The target is phosphoenolpyruvate guanylyltransferase from Streptomycetaceae.

Target sequence: MWSVVLPVKPFSSAKSRLAAGLGPWRRELAHAFFLDTLRAVRATTGVRTVVVVTSDPLAATQARTMGAAVCPDTPGLGLNAAVRAGAARAAALNPRGPVAVLTADLPGLRPQELAEVLAQALRHRRTFVPDHTGTGTTVLTSLVPAALSPSFGAGSARSHAASGAFSIGPAADSGLRLDVDTPEDLVLATRRGVGSFTTAVLRLREALDPTAGPAHDVAASASS

Starting minibinder sequence: MSKKEKVLSYLNRVKDESTEPEAGAIWLLISLLEEAFERNPDVPDEVVIEALLESRRGKATIKYLRELSKDEGFIERIVREVRSL

Predicted structure:
């Protein structure tokens, strides 16, 4: 039974690349992406324990409500430090379990998609899943939590491969690969289907903004 | 318990008991209320709640909930309870 770690930045500082066209909704979207990701992870067969690593009090409250443990994040130490702290907490809560780290911005993630990757990951000491561009990482796993060795960041797919983690590549349109960082990413995720939290924010935006829509969001991003 | 605490606690219980589409819309209502309280710390809770419910954002969120609900009385009960707590 797996432990899953979700590092979550404060929503007030998240998703700066959504600025054009979506900037007023950036905080709400980051929050909704986290909740859709967490719900999908909690619904995944084979996941026993979920640890949310955050200093954001809203994220912490919602994580507990949804049955996740909360691990404090030390501001300023960066994503990889948060991941290591979360993995240590997960090992304390689930000593026999392997650990998976997921980015918390997968609003289209379906539980079956994660379950299939976690089943494959049991065949390897460490694995990773590249994001939809092939350059980033959405999942990093280790059969031994202390051996996780995270290198999240720019070009992390290459870094994780170079560190010996085995690449697992679900279908290109998998919600597990589609982290949302740009308006273009949101268009792709929406076309495939997103969870109810992200859907609610998008529906509210449509109701309040007559120019809202994927073509506008992409065009506004290109011209800024 | 303050009215703020009673209302947010009630809405979180409704969210946890709701189907996935309705839970998202109820969460959005919670999020809008939390923002309204955060922005108006010196305003009485009932005034903040009523202002949110009558706002464009509040009305649009409630309309979306009505579109999702199969129970016509469900949304009226939620709004009534939010106002009366």
């Amino acid at each position: 039974m797996w432990s899953v770690v979700l590092p979550v930045k404060p929503f007030s500082s998240a998703k700066s690349r959504l600025a054009a066209g979506l900037g007023p909704w950036r905080r709400e979207l980051a929050h909704a992406f986290f909740l859709d990701t967490l719900r999908a992870v909690r619904a995944t067969t084979g996941v026993r324990t979920v640890v949310v690593v955050t200093s954001d009090p809203l994220a912490a409250t919602q994580a507990r409500t949804m049955g996740a443990a909360v691990c404090p994040d030390t501001p300023g130490l960066g994503l990889n430090a948060a991941v290591r702290a979360g993995a240590a907490r997960a090992a304390a809560l689930n000593p026999r379990g392997p650990v998976a780290v997921l980015t918390a911005d997968l609003p289209g993630l379906r539980p079956q998609e994660l379950a299939e990757v976690l089943a494959q990951a049991l065949r390897h000491r460490r694995t990773f899943v590249p994001d939809h561009t092939g350059t980033g990482t959405t999942v990093l796993t280790s059969l031994v939590p202390a051996a996780l060795s995270p290198s999240f960041g720019a070009g992390s797919a290459r870094s994780h491969a170079a560190s010996g983690a085995f690449s697992i590549g679900p279908a290109a349109d998998s919600g597990l690969r589609l982290d949302v960082d740009t308006p273009e990413d949101l268009v792709l995720a929406t076309r495939r289907g997103v969870g109810s939290f992200t859907t609610a924010v998008l529906r509210l935006r449509e109701a309040l903004d007559p120019t809202a829509g994927p073509a506008h969001d992409v065009a506004a991003s290109a011209s800024s | 318990m303050s009215k703020k605490e009673k209302v947010l606690s009630y809405l979180n219980r409704v969210k946890d008991e709701s189907t996935e589409p309705e839970a998202g819309a109820i969460w959005l209502l919670i999020s809008l209320l939390e923002e309204a309280f955060e922005r108006n710390p010196d305003v009485p809770d009932e005034v903040v709640i009523e202002a949110l419910l009558e706002s464009r954002r509040g009305k649009a969120t409630i309309k979306y909930l009505r579109e999702l609900s199969k129970d016509e009385g469900f949304i009226e009960r939620i709004v009534r309870e939010v106002r009366s707590l």

All structures and binding changes described here are computed for each variant by a model that predicts the interface, and none has been measured.

## Trial 1: W27V/R57M/E67D

Trp27, on the binder's second helix, lies against the target's His31, Ala32, Leu35, Phe197 and Val201. On the binder's fourth helix, Arg57 touches target Leu208 and Glu67 forms a salt bridge with target Arg203.

The trio is predicted to diminish binding sharply and is dropped. The model cannot place the variant reliably. Valine is probably too small for the largely hydrophobic patch that tryptophan covers, though the other substitutions may contribute.

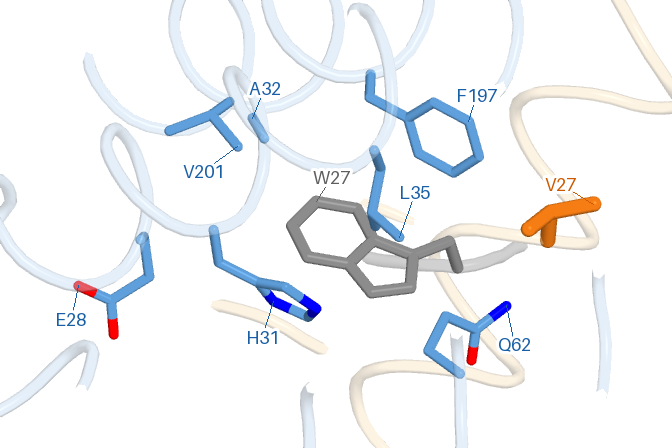
W27V near target His31, Leu35, Phe197 and Val201, with the old side chain gray, the new one orange and target residues blue. Only one of the repeated predictions is pictured each time, with dashes for its possible hydrogen bonds; the description keeps to bonds found in a majority of the models.

## Trial 2: N12H/K15E/R56K

On the binder's first helix, Asn12 grazes target Gln62, and Lys15 grazes target Gln62 and Thr65. Binder Arg56, on the fourth helix, rests against target Leu208.

Binding is predicted to diminish, so the starting design remains the parent sequence. With no trustworthy arrangement of the complex and only modest original contacts, the cause is unclear.

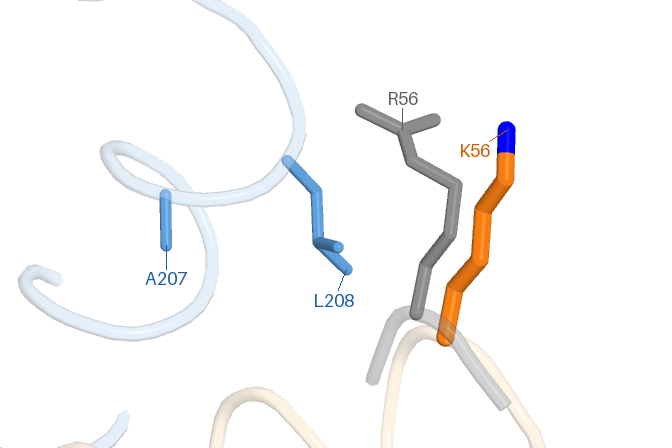
R56K beside target Ala207 and Leu208.

## Trial 3: E20Y/E67L

Binder Glu20, on the second helix, forms a salt bridge with target Arg39 and a backbone hydrogen bond with target Ser196. Binder Glu67 pairs with target Arg203.

This pair is predicted to diminish binding greatly and is discarded. Its placement is uncertain, but neither new side chain carries a negative charge, so lost pairing with the target's arginines is a plausible cause.

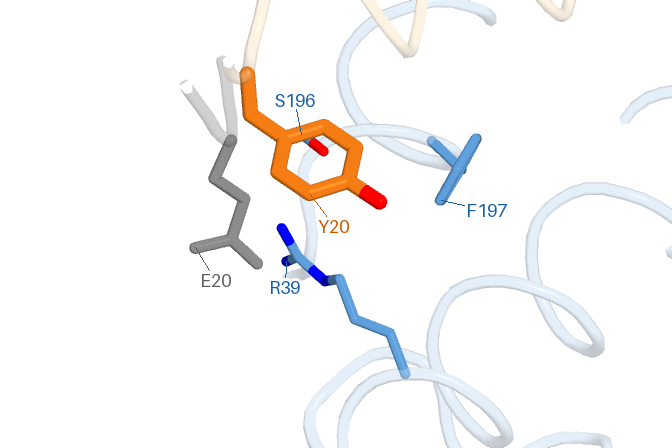
E20Y with target Arg39, Ser196 and Phe197.

## Trial 4: E38K/Y64K

Glu38, on the binder's second helix, makes a salt bridge with target Arg27. Tyr64, on its fourth helix, leans on target Ala200 and Arg203.

Predicted binding diminishes steeply, and the parent sequence stays. No dependable complex emerges. Each lysine would bring positive charge toward a target arginine, so repulsion could add to the loss of a salt bridge and an aromatic ring.

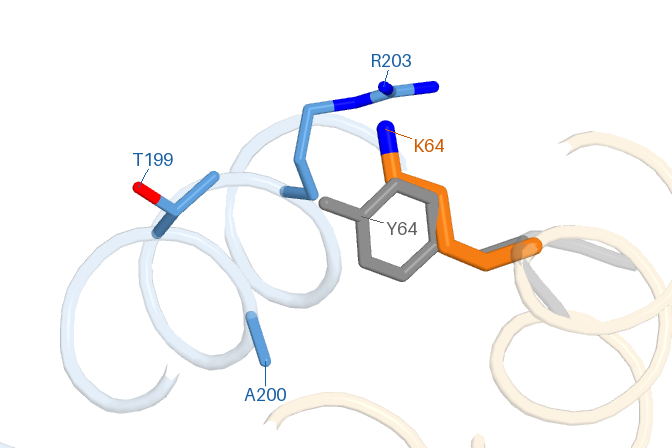
Y64K near target Thr199, Ala200 and Arg203, with the variant laid onto the earlier design's pose.

## Trial 5: W27F/E35G/R57K

Binder Trp27 covers the patch around target Leu35 and Phe197, and binder Arg57 touches target Leu208. Binder Glu35, on the second helix, sits close to the like-charged target Glu28.

Together, the substitutions are predicted to boost binding greatly, and this variant becomes the parent sequence. Binder Phe27 keeps the tryptophan's partners, while Gly35 just brushes target Arg27. Binder Lys57 touches target Trp25 and Leu208 and hydrogen-bonds to the backbone of target Pro24.

Elsewhere, binder Asp16 gains a hydrogen bond to target Thr65, binder Ser31 gains a backbone hydrogen bond with target Arg27, and binder Ile30 meets target Leu58. Binder Arg56 stops resting against target Leu208. Relief of charge repulsion and a better-fitting ring may both help, but no single substitution can take the credit.

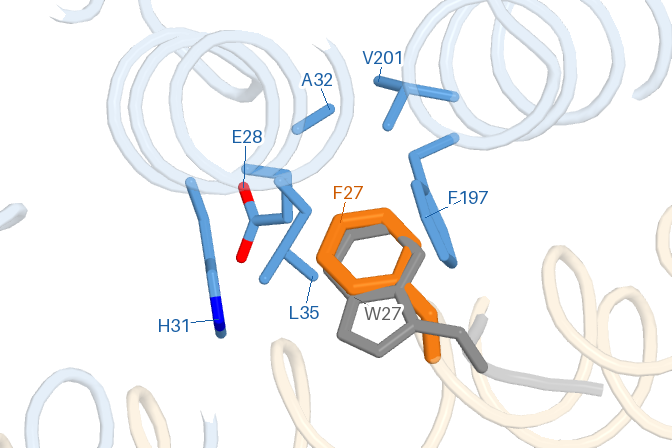
W27F among target His31, Ala32, Leu35, Phe197 and Val201.

## Trial 6: N12Q

In the new parent sequence, binder Asn12 hydrogen-bonds to target Gln62. Glutamine offers the same amide on a longer stalk.

The substitution is predicted to diminish binding and is not kept. Binder Gln12 retains the hydrogen bond and also touches target Thr65, so the contacts do not explain the decline. An added contact need not mean a better design.

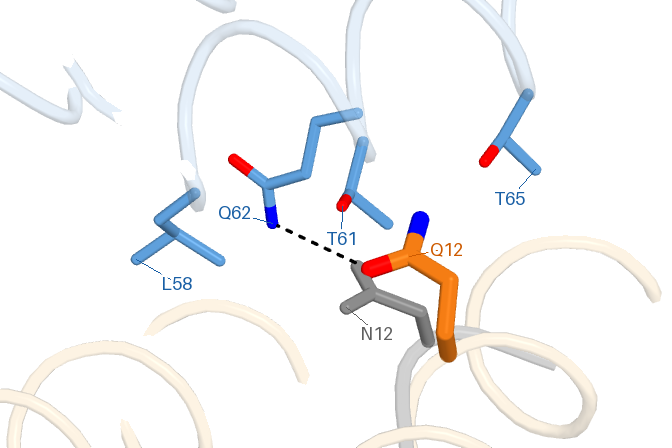
N12Q near target Leu58, Thr61, Gln62 and Thr65.

## Trial 7: F27M/L32Y

Binder Phe27 occupies the hydrophobic patch, and binder Leu32, farther along the same helix, touches target Glu28.

The variant is predicted to diminish binding substantially and is set aside. Binder Met27 keeps target Leu35 and Phe197 and reaches Gln62, but loses His31, Ala32 and Val201. Binder Tyr32 adds target Leu204, while binder Lys57 trades its hydrogen bond to target Pro24 for a salt bridge with target Glu28. Flexible methionine seems to cover the patch less well than a flat ring, although the tyrosine may also disturb the fit.

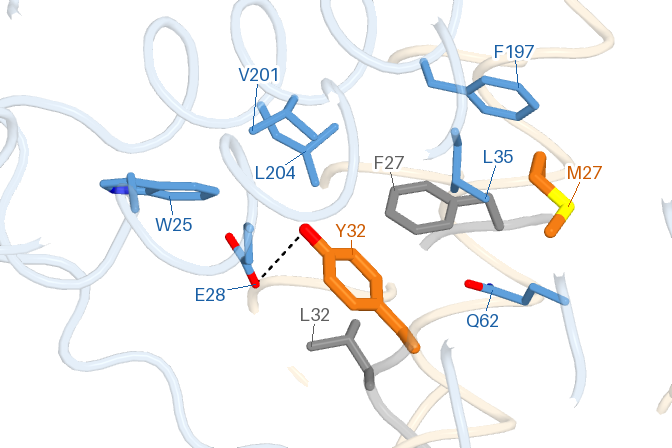
F27M/L32Y with target Trp25, Glu28, Leu35, Phe197 and Leu204.

## Trial 8: F27T/E34Q/E38Q

Along with binder Phe27, two acids on the second helix change. Binder Glu34 touches target Arg27 and Leu58, and binder Glu38 pairs with target Arg27 while lying near target Asp56.

A large predicted drop in binding leaves the parent sequence unchanged. The model finds no convincing placement. Small, polar threonine probably underfills the patch, and neutral glutamines give up the attraction to target Arg27.

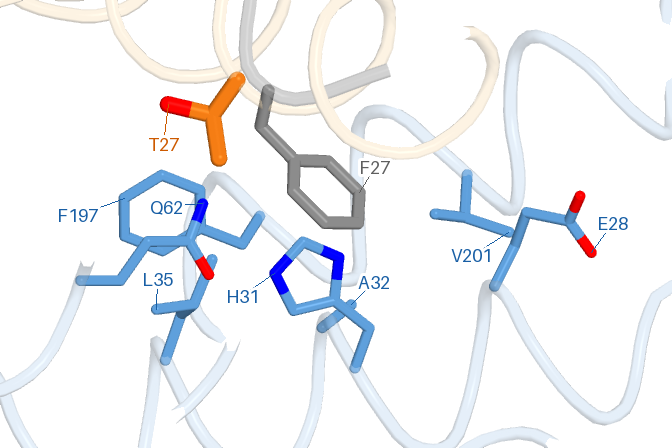
F27T facing target His31, Ala32, Leu35, Phe197 and Val201.

## Trial 9: A23F/F27H/R56K

Binder Ala23 lightly touches target Phe197, one helical turn from Phe27 in the patch. Binder Arg56 now hydrogen-bonds to the backbone of target Leu208.

These substitutions are predicted to diminish binding severely and go no further. The complex is too uncertain to inspect. Histidine may be too polar for the patch, phenylalanine may crowd position 23, and lysine may miss the hydrogen bond.

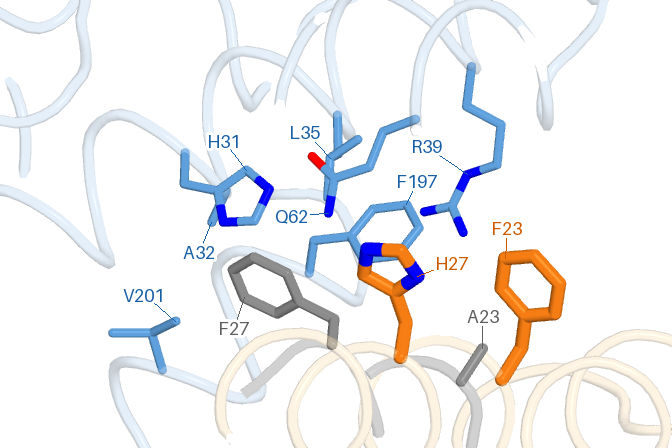
F27H/A23F near target His31, Leu35, Arg39 and Phe197.

## Trial 10: F27W/L32I

Binder Phe27, in the patch, reverts to tryptophan, while binder Leu32, which touches target Glu28, becomes isoleucine.

Binding is predicted to diminish, so phenylalanine and leucine stay. Binder Trp27 reaches the same partners as Phe27, but Ile32 makes no lasting contact. The interactions that binder Asp16, Ile30 and Ser31 gained in trial 5 disappear, while binder Glu67 again pairs with target Arg203 and binder Arg56 again rests on target Leu208. This return toward the starting pattern suggests that the larger ring changes how the helix sits, though isoleucine's part cannot be separated.

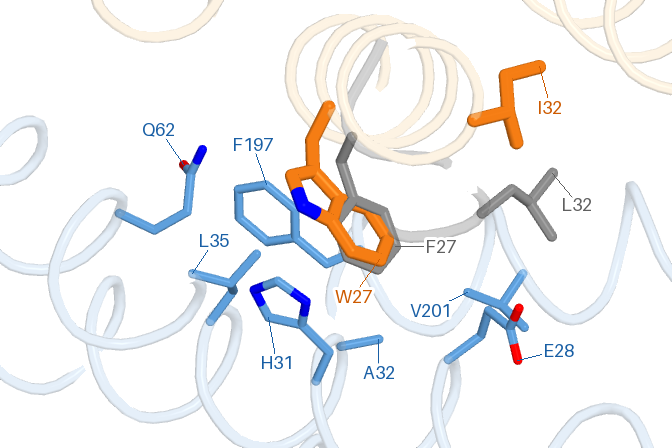
F27W/L32I with target Glu28, His31, Leu35, Phe197 and Val201.

## Trial 11: N12M/F27W/L28Y

Binder Asn12 hydrogen-bonds to target Gln62, and binder Phe27 sits in the patch. Its neighbor Leu28 nestles against target Ala200, Val201 and Leu204.

The prediction is for greatly diminished binding, and the variant is dropped. No reliable structure results. Methionine cannot replace the amide's hydrogen bonding, and two enlarged side chains in a row may overcrowd the interface.

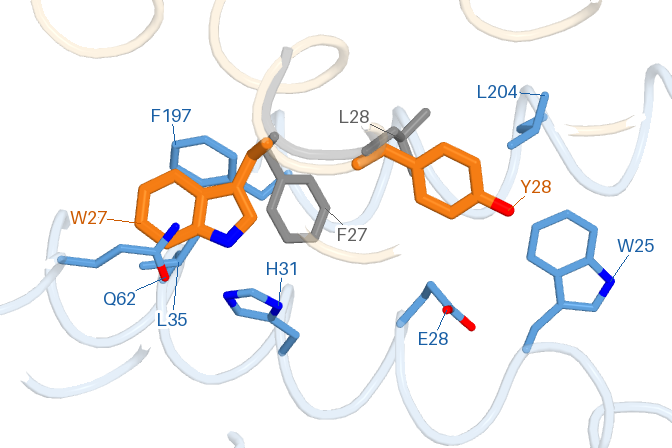
F27W/L28Y near target Trp25, His31, Phe197 and Leu204, with the variant laid onto the earlier design's pose.

## Trial 12: G35E/E38Q

Binder Gly35 only skims target Arg27, with which binder Glu38 forms a salt bridge.

The pair is predicted to diminish binding strongly and is not carried forward. The binder's position becomes uncertain. Restoring Glu35 probably revives the repulsion with target Glu28, just as Gln38 removes a favorable charge pair.

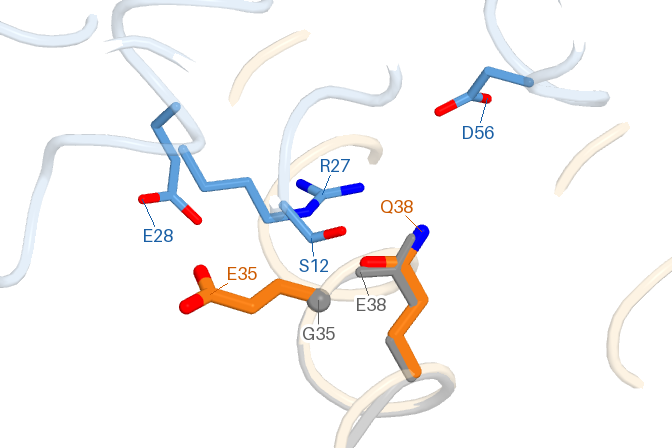
E38Q/G35E near target Arg27, Glu28 and Asp56, with the variant laid onto the earlier design's pose.

## Trial 13: G24M

Gly24, on the binder's second helix, makes only glancing contact with target Ser196, Phe197 and Ala200.

Methionine here is predicted to boost binding, giving a new parent sequence. Binder Met24 settles against those same residues, although binder Asp16 loses its hydrogen bond to target Thr65 and binder Tyr64 leaves target Ala200. The nonpolar side chain likely fills space that glycine leaves empty, and methionine also favors a helix more than glycine does.

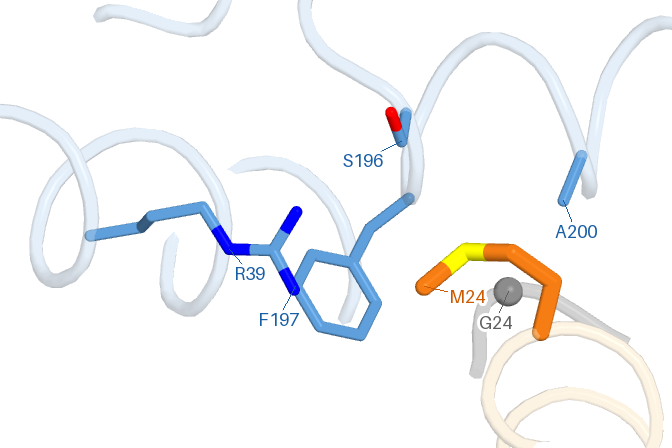
G24M beside target Arg39, Ser196, Phe197 and Ala200.

## Trial 14: Y64R

Binder Tyr64 now lies along target Arg203, Leu204 and Ala207.

This single substitution is predicted to diminish binding drastically, so tyrosine stays. The model no longer settles on a complex. Losing the broad ring probably costs packing, and a positive charge beside target Arg203 may compound the loss.

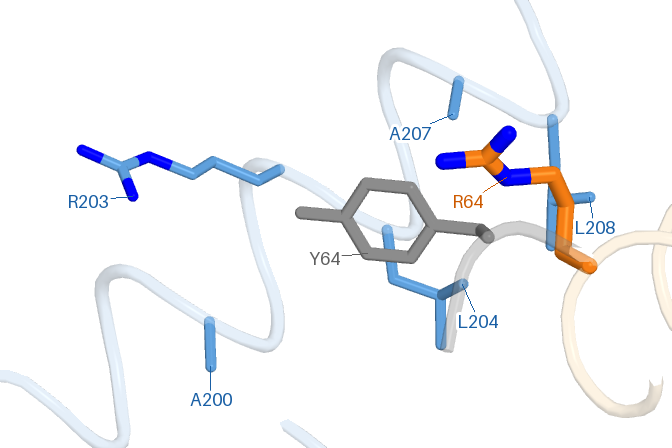
Y64R near target Arg203, Leu204 and Ala207.

## Trial 15: D16N

Asp16, on the binder's first helix, now has only a faint contact with target Thr65.

Predicted binding is essentially unchanged, and the parent sequence keeps aspartate. Binder Asn16 rests against target Thr65, suggesting that the charge at this peripheral position matters little.

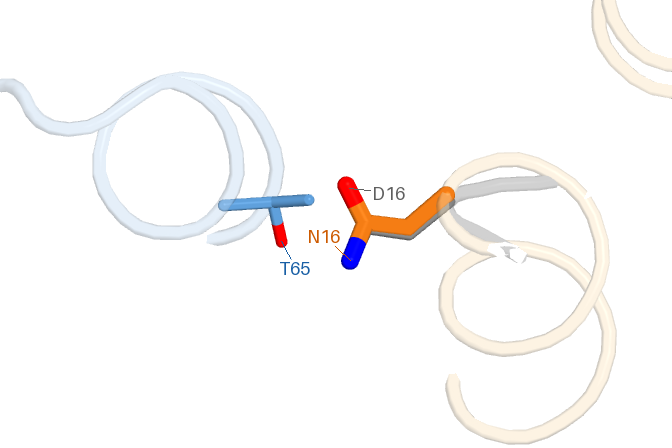
D16N next to target Thr65.

## Trial 16: Y64V/R80E

Binder Tyr64 contacts target Arg203, Leu204 and Ala207, while Arg80, on the binder's fifth helix, has no persistent target partner.

Binding is predicted to diminish heavily, and neither substitution is kept. Binder Val64 touches target Ala200, Arg203 and Leu204 but not Ala207, and Glu80 stays off the interface. Binder Leu32 gains target Leu204, while binder Ser31 loses its backbone hydrogen bond with target Arg27. Since valine is uncharged, the missing ring may be the problem shared with trials 4 and 14, though an indirect effect of Glu80 remains possible.

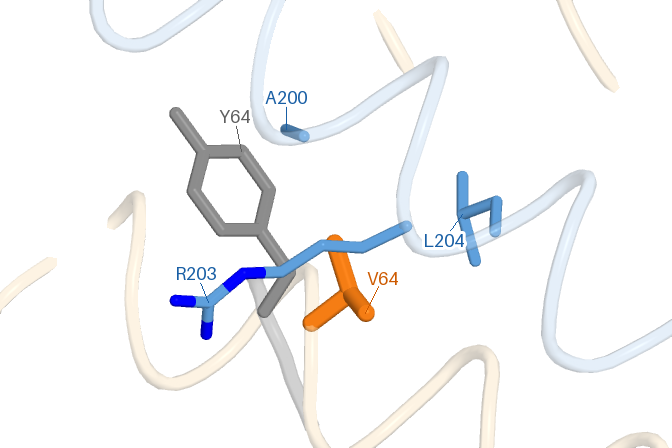
Y64V with target Ala200, Arg203 and Leu204, with the old binder laid onto the new pose.

## Trial 17: F27L/E38Q/K57Q

Binder Phe27 covers the patch, and binder Lys57 touches target Trp25 and Leu208. Binder Glu38 pairs with target Arg27 and now also hydrogen-bonds to target Ser12.

The combination is predicted to diminish binding by a wide margin and is discarded. Its placement is unreliable. Leucine is hydrophobic but may lack the ring's breadth, and either glutamine could add to the loss.

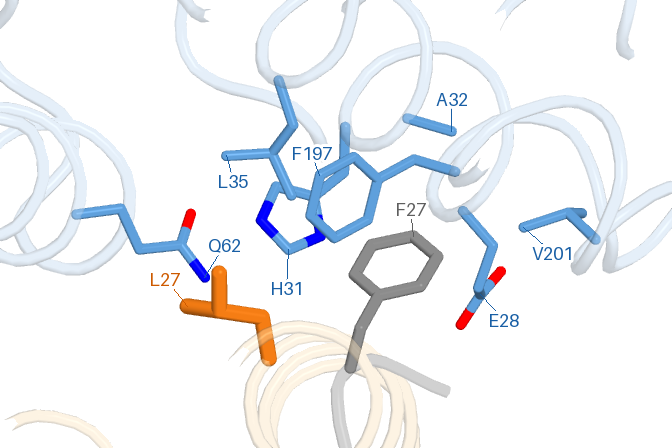
F27L among target His31, Ala32, Leu35, Phe197 and Val201.

## Trial 18: I75A/E81K

Ile75 and Glu81 lie on the binder's fifth helix, and neither makes sustained contact with the target.

The pair is predicted to boost binding and is kept. Binder Ala75 and Lys81 also stay off the interface, so contacts do not explain the gain. A change in the binder's own packing or overall charge is possible.

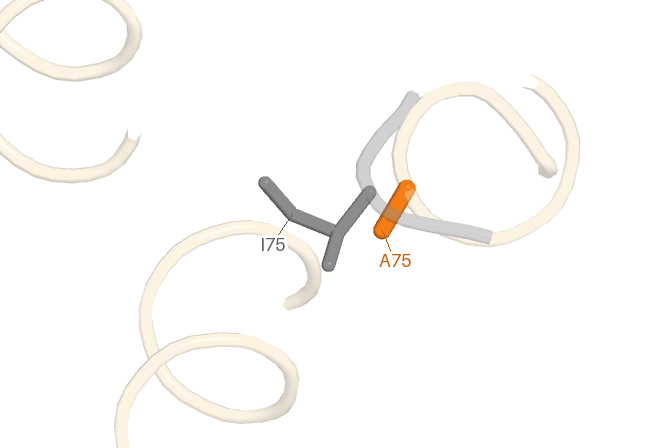
I75A, with no target residue close enough to be drawn.

## What the predictions favor

The best design carries G24M/W27F/E35G/R57K/I75A/E81K. It has a confidently modeled interface and is predicted to bind far better than the starting design.

Final sequence: MSKKEKVLSYLNRVKDESTEPEAMAIFLLISLLEGAFERNPDVPDEVVIEALLESRKGKATIKYLRELSKDEGFAERIVRKVRSL

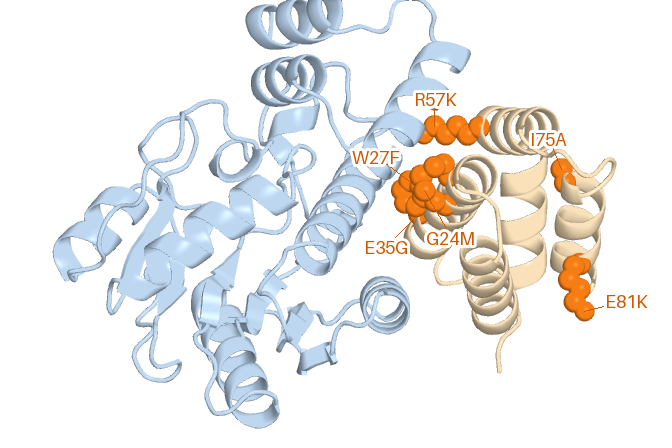
The whole final complex, with the target pale blue, the binder pale orange and side chains that differ from the start as orange spheres.

The predictions favor a hydrophobic center on the binder's second helix. Phenylalanine at 27 covers target His31, Ala32, Leu35, Phe197 and Val201, flanked by methionine at 24 against target Ser196 and Phe197, and leucine at 28 against target Ala200, Val201 and Leu204. Every replacement of binder Phe27 fares worse, though always alongside other substitutions.

Around this center, they favor acids at binder positions 20 and 38, facing target Arg39 and Arg27, and asparagine at 12 for target Gln62. On the binder's fourth helix, Arg56 and Lys57 reach the target backbone at Leu208 and Pro24, respectively. Tyrosine is favored at binder position 64, even though it is not among the final model's main contacts.

The predictions argue against small or polar residues at binder position 27, an acid at 35 near target Glu28, positive charges facing the target's arginines, and neutralizing Glu20 or Glu38. The evidence is most direct for binder Asn12, Met24 and Tyr64, each of which is tested by a single substitution.